# Reading a minibinder's interface with an Exiguobacterium Knr4/Smi1-like protein

The target, a Knr4/Smi1-like domain-containing protein from Exiguobacterium: MEHQIGLPGITEERLQEVETELGFSLPSELRTYFKKENKFEAGEWQFHPIKDEQYIKRTWEDVVHVNSTDAEDYPDGFFRIAADGSGDELGYLLPDTETIVLWDHEEQELFPVAPTLVVFLEQEQQLLESAMQAEDFLQTVIETGTVYGLSKLKQSG

The starting minibinder, 77 residues long: SKILKRTLSEFRSRRKDIIKAAYDEFMEKFGFEGAPEPLPEELGKELLKMLKEAIMEGAEETLEEVLEEEAEEAKKQ

Modelled complex:
Amino acid sequence: MEHQIGLPGITEERLQEVETELGFSLPSELRTYFKKENKFEAGEWQFHPIKDEQYIKRTWEDVVHVNSTDAEDYPDGFFRIAADGSGDELGYLLPDTETIVLWDHEEQELFPVAPTLVVFLEQEQQLLESAMQAEDFLQTVIETGTVYGLSKLKQSG
Amino acid sequence: SKILKRTLSEFRSRRKDIIKAAYDEFMEKFGFEGAPEPLPEELGKELLKMLKEAIMEGAEETLEEVLEEEAEEAKKQ
Repeated sequence: MEHQIGLPGITEERLQEVETELGFSLPSELRTYFKKENKFEAGEWQFHPIKDEQYIKRTWEDVVHVNSTDAEDYPDGFFRIAADGSGDELGYLLPDTETIVLWDHEEQELFPVAPTLVVFLEQEQQLLESAMQAEDFLQTVIETGTVYGLSKLKQSG
Repeated sequence: SKILKRTLSEFRSRRKDIIKAAYDEFMEKFGFEGAPEPLPEELGKELLKMLKEAIMEGAEETLEEVLEEEAEEAKKQ
């Protein structure tokens, strides 16, 4: 199981400043995670941080910045909280502050991926575990059973 | 080994696309349209099951493709 080293959690006072800049209150689950850790990841998803001047290189593309930039490219009410590097975004469709939705940049639409942030993070952890199991399978086939693996793949393909 | 390193690198680079394709298949199968709504618990479990299966199948496909490419490269002189 991989561990990611994040940045220090954000104070309540700093979160209130961010909410003033955004013009709305952050979803309560998201606030909870920011208080534990700034700049966290889940699977391929990198969550947009709270800007922290002590760690500006890692926090300059913060949640306020990303949601004020190219806002016209996204549906009204979409609050972006994470990106996967492909153009896809995760977030909330306000005023709903519970359901996690995915922006599919290719199809230009939103669809739900989890009923809450905590469920989403649990799902991502299980997908990561499955990916690790798949990598272990690949290592086994290639390093200890290469003849069987090559023979089986060629015959079935 | 060279094949292991190449296969793991390629699988990691494809993993998001593998998951997205499975998710798209799930959405087609169950006919979701319109505004985003929370998934019922049973459909959420089925989705997760399908995504996990797609990850393993994608790993197998990645290995097959790497082996085919290595065989083709070995034929060149």

The binder's two helices and connecting loop lay across a target site combining a helical face (Gln123 to Ile142), strands around Phe111, and acidic loops. Below, residues numbered above 77 belong to the target and the rest to the binder. All structures and binding effects here came from computation, with nothing measured.

Each mutant was compared with the parent sequence, meaning the best design up to that point.

## 1. L48G + L51I

Put simply, L48G + L51I made the binder stick far less tightly in the prediction. In helix 2, Leu48 had rested against the target's Gln126 and Leu127. Glycine made no lasting contact, while Ile51 still reached Leu127. Losing a side chain, and glycine's tendency to destabilize helices, may both have hurt.

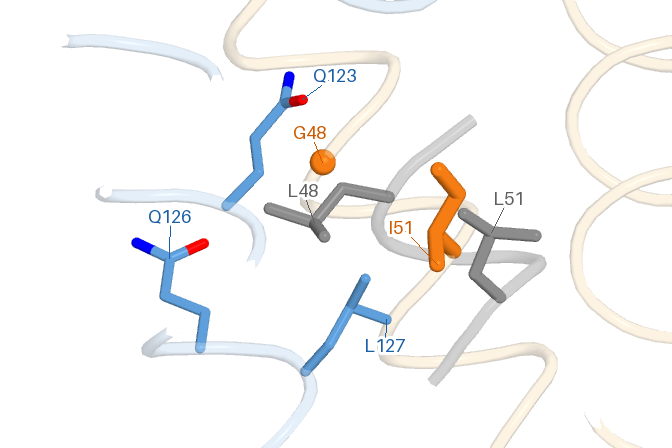
L48G + L51I near Gln126 and Leu127, with old side chains gray, new ones orange and target residues blue. Throughout, dashed lines are the polar contacts of just the one model drawn; the discussion ignores those that don't recur across predictions.

## 2. L4I + I55V

Carrying L4I + I55V, the binder was predicted to bind far worse than the parent sequence. In helix 1, Ile4 kept Ile142 but lost Gln139 and Glu143. The shorter Val55 kept Ala131 but lost Leu127 and Ser130. Even conservative swaps apparently loosened the fit.

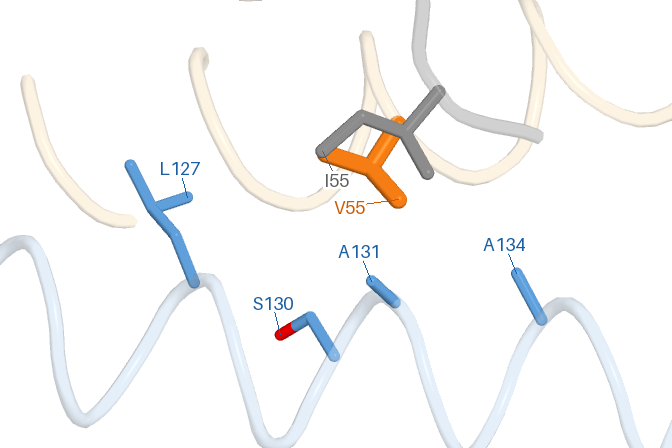
I55V beside the target's Leu127, Ser130 and Ala131.

## 3. D24K + L63I

The modelled grip of the D24K + L63I mutant tightened. Asp24, in helix 1, had sat near the target's like-charged Asp104 and Glu107. Lysine instead formed salt bridges to Asp104 and Glu109 and lay against Phe111. Ile63 kept Leu138 and Ile142, trading Leu153 for Leu150. Relieving repulsion is an appealing explanation, though neither swap was tested alone. This became the parent sequence.

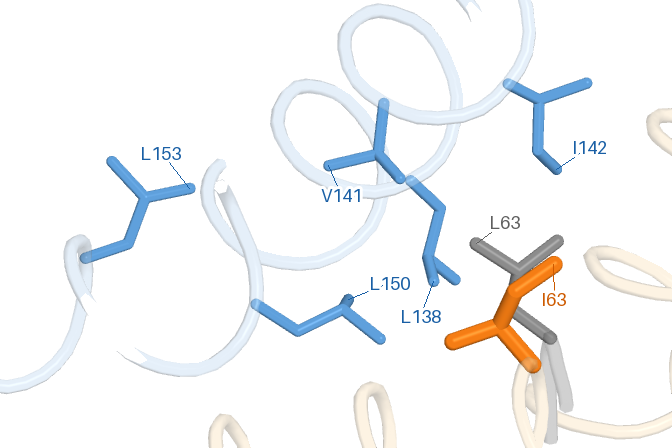
L63I among the target's Leu138, Ile142, Leu150 and Leu153.

## 4. F11V + E60A

F11V + E60A left the binder sticking far less tightly by prediction, with no reliable placement on the target. Phe11 had covered Ala134, Glu135 and Leu138 from helix 1, and Glu60 had leaned on Phe137 from helix 2. Both replacements were smaller, plausibly leaving gaps.

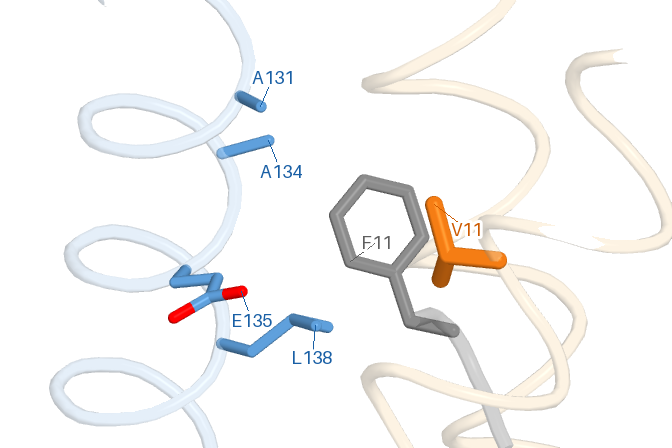
F11V laid onto the parent's pose, near Ala134, Glu135 and Leu138.

## 5. R15L + K20N + A59M

With R15L + K20N + A59M, computed binding was far worse, and no convincing pose emerged. Arg15 had paired with the target's Glu135, and Lys20 with Asp88 and Asp104. Both charges disappeared, while methionine added bulk where little Ala59 had met Leu138. The blame could not be divided.

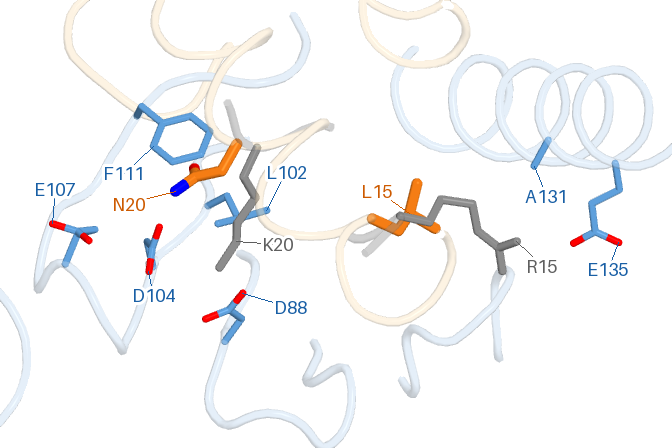
K20N and R15L laid onto the parent's pose, near Asp88, Asp104 and Glu135.

## 6. F11I + R12F + I63K

The predicted grip of F11I + R12F + I63K loosened drastically, leaving no trustworthy pose. The swaps removed Phe11's ring, took away Arg12's salt-bridging charge, and put lysine where Ile63 had nestled among the target's Leu138, Ile142 and Leu150. That greasy patch presumably suited a charge poorly.

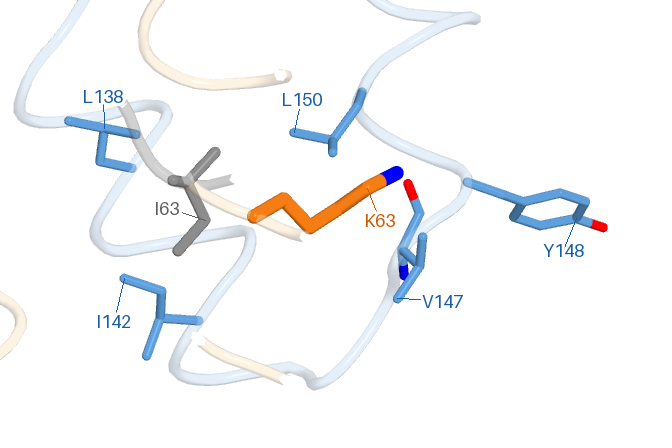
I63K laid onto the parent's pose, near Leu138, Ile142 and Leu150.

## 7. F11V + K20M

Put simply, F11V + K20M was predicted to make the binder stick far less tightly. Again the pose was unresolved with a smaller residue at position 11. Methionine also had much of Lys20's length but no charge to offer the target's Asp88 and Asp104.

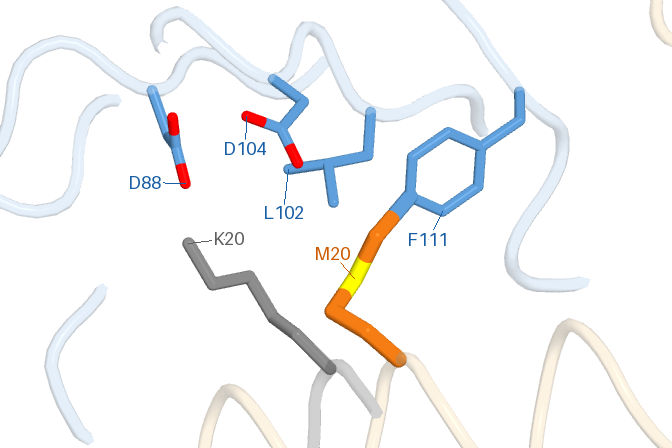
K20M near the target's Asp88 and Asp104.

## 8. Y23L + L39F + L47W

Carrying Y23L + L39F + L47W, the binder bound worse than the parent sequence in the model. Leu23 still met Phe111 and Val113 but lacked tyrosine's hydrogen bond to Gln123. The bulkier Phe39, in the loop, and Trp47, in helix 2, found no new partners. Meanwhile Ile19 and Ile55 lost the target's Leu127, suggesting disturbed packing.

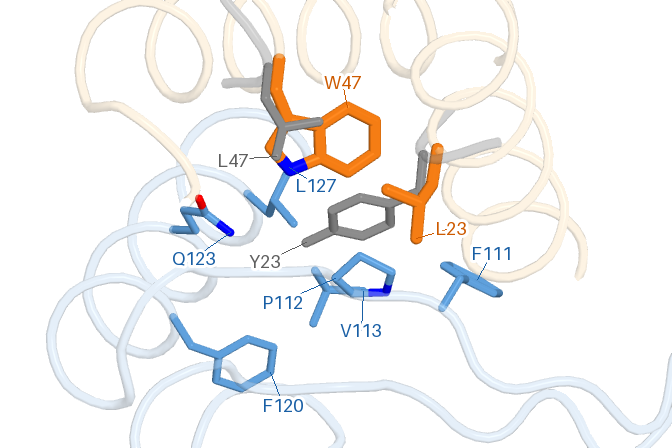
Y23L + L47W near Phe111, Val113 and Gln123.

## 9. L4F + K24M + E60D

The computed grip of L4F + K24M + E60D loosened sharply. Phe4 added contact with the target's Leu138, but Leu8 lost it. Met24 gave up lysine's salt bridges and its contact with Phe111, and the shorter Asp60 only grazed Phe137. These losses probably outweighed the gains.

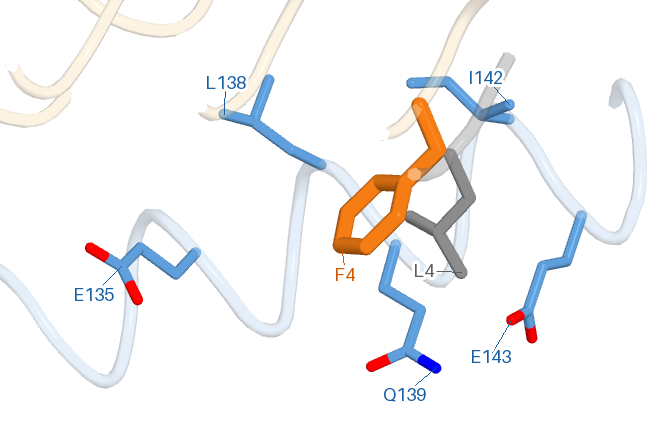
L4F beside Leu138, Gln139 and Ile142.

## 10. M56F + I63W

M56F + I63W left the binder sticking about as before, according to the prediction. Met56 had lain against Ala134 and Phe137, whereas phenylalanine merely brushed Phe137. Trp63, farther along helix 2, kept Leu138 and Ile142 and reached Val141 and Leu153 in place of Leu150. Gains and losses may have cancelled, and the parent sequence stayed.

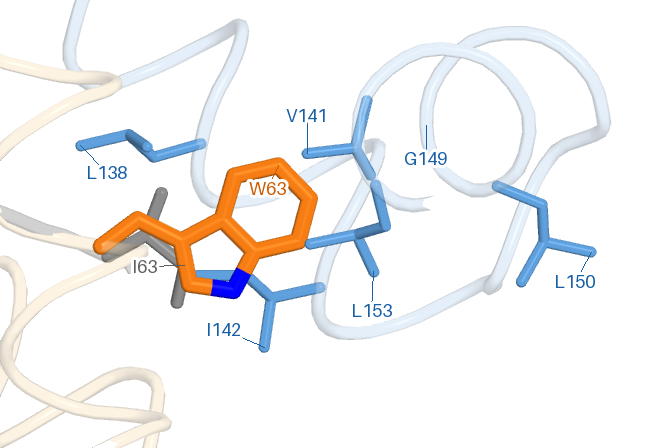
I63W among Leu138, Val141, Ile142 and Leu153.

## 11. R12L + I19L + L48R

With R12L + I19L + L48R, the binder was expected to bind far worse, and it could not be placed reliably. Leucine could not reproduce Arg12's salt bridge to the target's Glu135. The other swaps altered residues that had touched Leu127 and Gln126, so the cause remained uncertain.

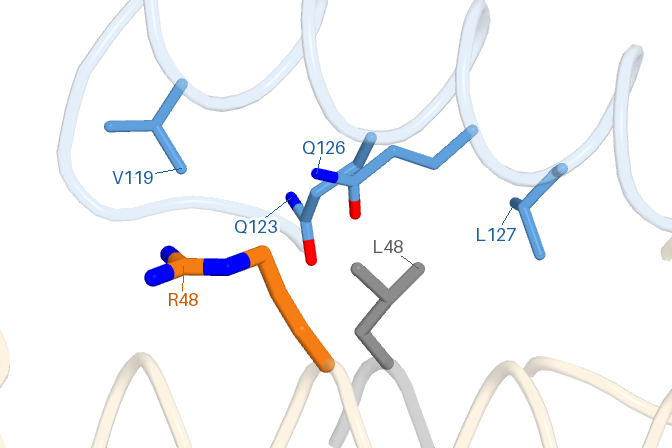
L48R near Gln123, Gln126 and Leu127.

## 12. L8F + Y23F

The modelled grip of L8F + Y23F weakened greatly. Phe8 kept leucine's partners, Glu135 and Leu138, and Phe23 kept Phe111 and Val113. Tyrosine's hydrogen bond to Gln123 vanished, as did Arg12's packing against Glu135, but such modest changes did not readily explain the drop.

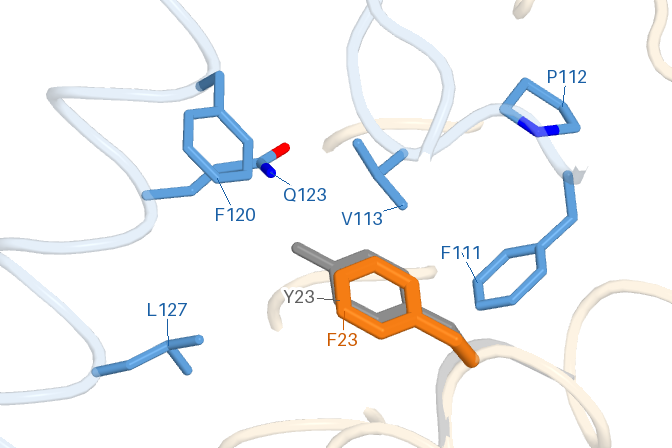
Y23F beside Phe111, Val113 and Gln123.

## 13. L8N + P38E

Put simply, L8N + P38E made the binder stick far less tightly in the model, and its pose moved. Polar Asn8 scarcely reached the target's Leu138, which leucine had covered along with Glu135. In the loop, Glu38 lost proline's faint contact with Asp96 and Thr99. Weaker hydrophobic packing or a more flexible loop could have been responsible.

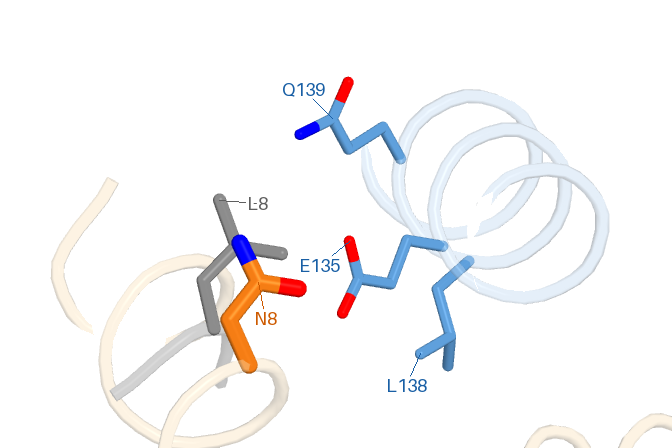
L8N near Glu135 and Leu138.

## 14. R12K + L47T

Carrying R12K + L47T, the binder had far worse predicted binding and no dependable pose. Lysine preserved the charge facing Glu135, though not arginine's broad hydrogen-bonding tip. Leu47 had only skimmed Val113 and Gln123, but threonine might have weakened helix 2 itself.

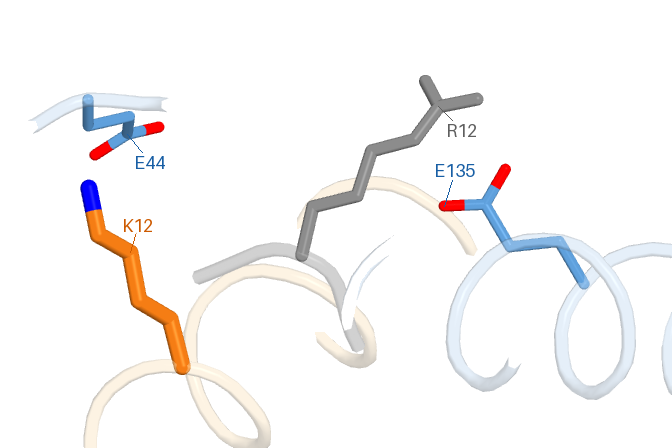
R12K laid onto the parent's pose, near the target's Glu44 and Glu135.

## 15. F11Y + L51Y

The predicted grip of F11Y + L51Y loosened severely. Tyr11 still met Ala134, Glu135 and Leu138, and Tyr51 still met Leu127. Elsewhere, Ile19 lost Leu127, Tyr23 its bond to Gln123, and Lys24 its bridge to Glu109. The larger, more polar side chains may have unsettled their neighbours.

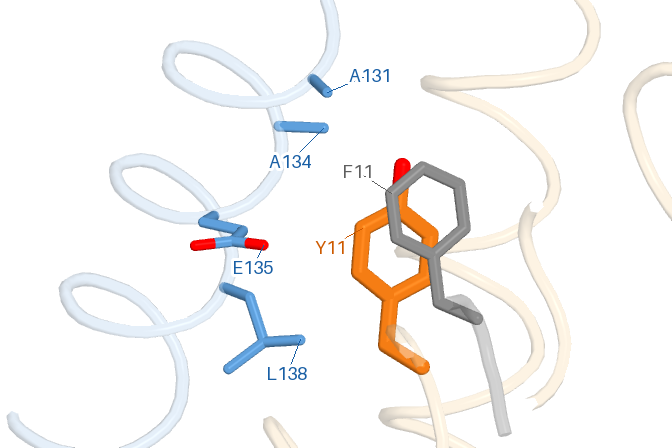
F11Y against Ala134, Glu135 and Leu138.

## 16. R12M + K16E + P38H

R12M + K16E + P38H made the binder stick far less tightly, as computed. Met12 lost the salt bridge to Glu135. Lys16 had paired with the target's Glu44 and Asp84, whereas Glu16 put negative charge beside Asp84. His38 gained a hydrogen bond to Thr99 and contact with Glu98, apparently too little to compensate.

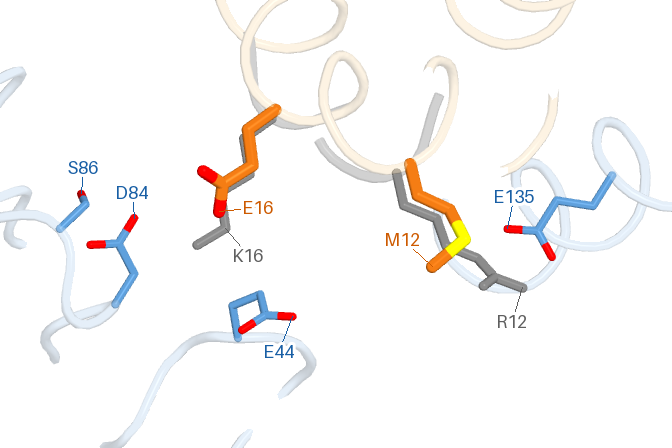
K16E and R12M near the target's Glu44, Asp84 and Glu135.

## 17. R15L + M27K + P36K

With R15L + M27K + P36K, the binder was predicted to bind better than the parent sequence. Met27, in helix 1, had simply rested on Pro112. Lysine kept that contact and added Phe111, a salt bridge to Glu109 and a hydrogen bond to Leu110's backbone. Its long stem and charged tip seemed well matched to this strand, although the swap was not isolated.

Leu15 gave up the bridge to Glu135, and Lys36 retained little of proline's contact with Leu93 and Leu110. Tyr23's bond to Gln123 and Lys24's bridge to Asp104 also went, so neither appeared essential. Lys16 gained a bridge to Asp88. All three swaps were carried forward.

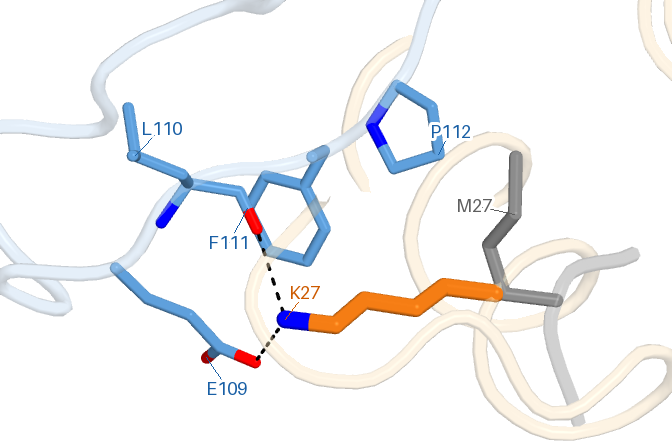
M27K beside Glu109, Leu110, Phe111 and Pro112.

## 18. P40A + I63L

The computed grip of P40A + I63L loosened dramatically, with no credible pose. Pro40 had barely reached the target's Pro115, and Ile63 had packed against Leu138 and Ile142. Leucine had touched both in the starting design, so contacts did not explain this result. Proline may have helped shape the loop.

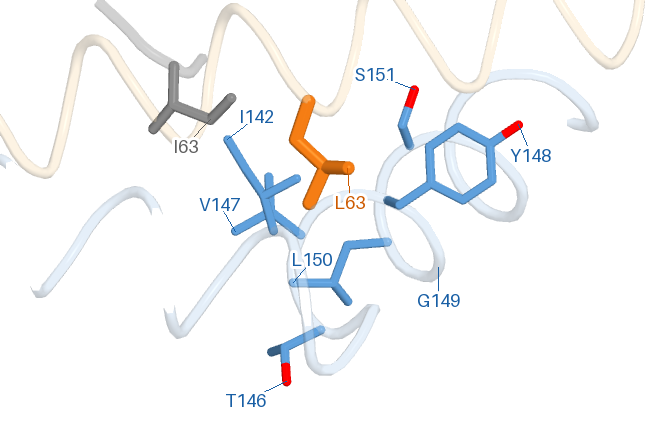
I63L laid onto the parent's pose, near Ile142, Val147 and Leu150.

## What this target wants

The best design was mutant 17, carrying R15L + D24K + M27K + P36K + L63I. It was predicted to bind far better than the start, with a confidently modelled interface.

Its sequence: SKILKRTLSEFRSRLKDIIKAAYKEFKEKFGFEGAKEPLPEELGKELLKMLKEAIMEGAEETIEEVLEEEAEEAKKQ

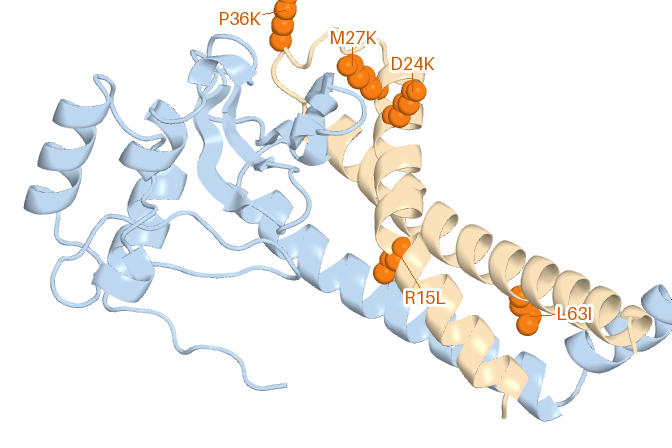
The final complex, with the target pale blue, the binder pale orange and changed side chains as orange spheres.

The predictions favored close hydrophobic packing along the target's helical face. Binder Leu4, Leu8, Phe11, Ala59 and Ile63 covered the Leu138 and Ile142 region, Met56 met Phe137, and Leu48, Leu51 and Ile55 covered Gln126 and Leu127. Tyr23 lay across the strand residues Phe111 and Val113.

They also favored positive side chains facing the target's acids: Arg12 at Glu135, Lys16 at Asp84 and Asp88, Lys20 at Asp88 and Asp104, and Lys27 at Glu109, with Lys24 nearby on Phe111.

The predictions argued against negative charge at positions 16 and 24, neutralizing Lys20, and shrinking the hydrophobic anchors. Every mutant replacing Phe11 or Arg12 fared far worse, even with similar side chains. Since swaps always came in groups, these preferences remain inferences.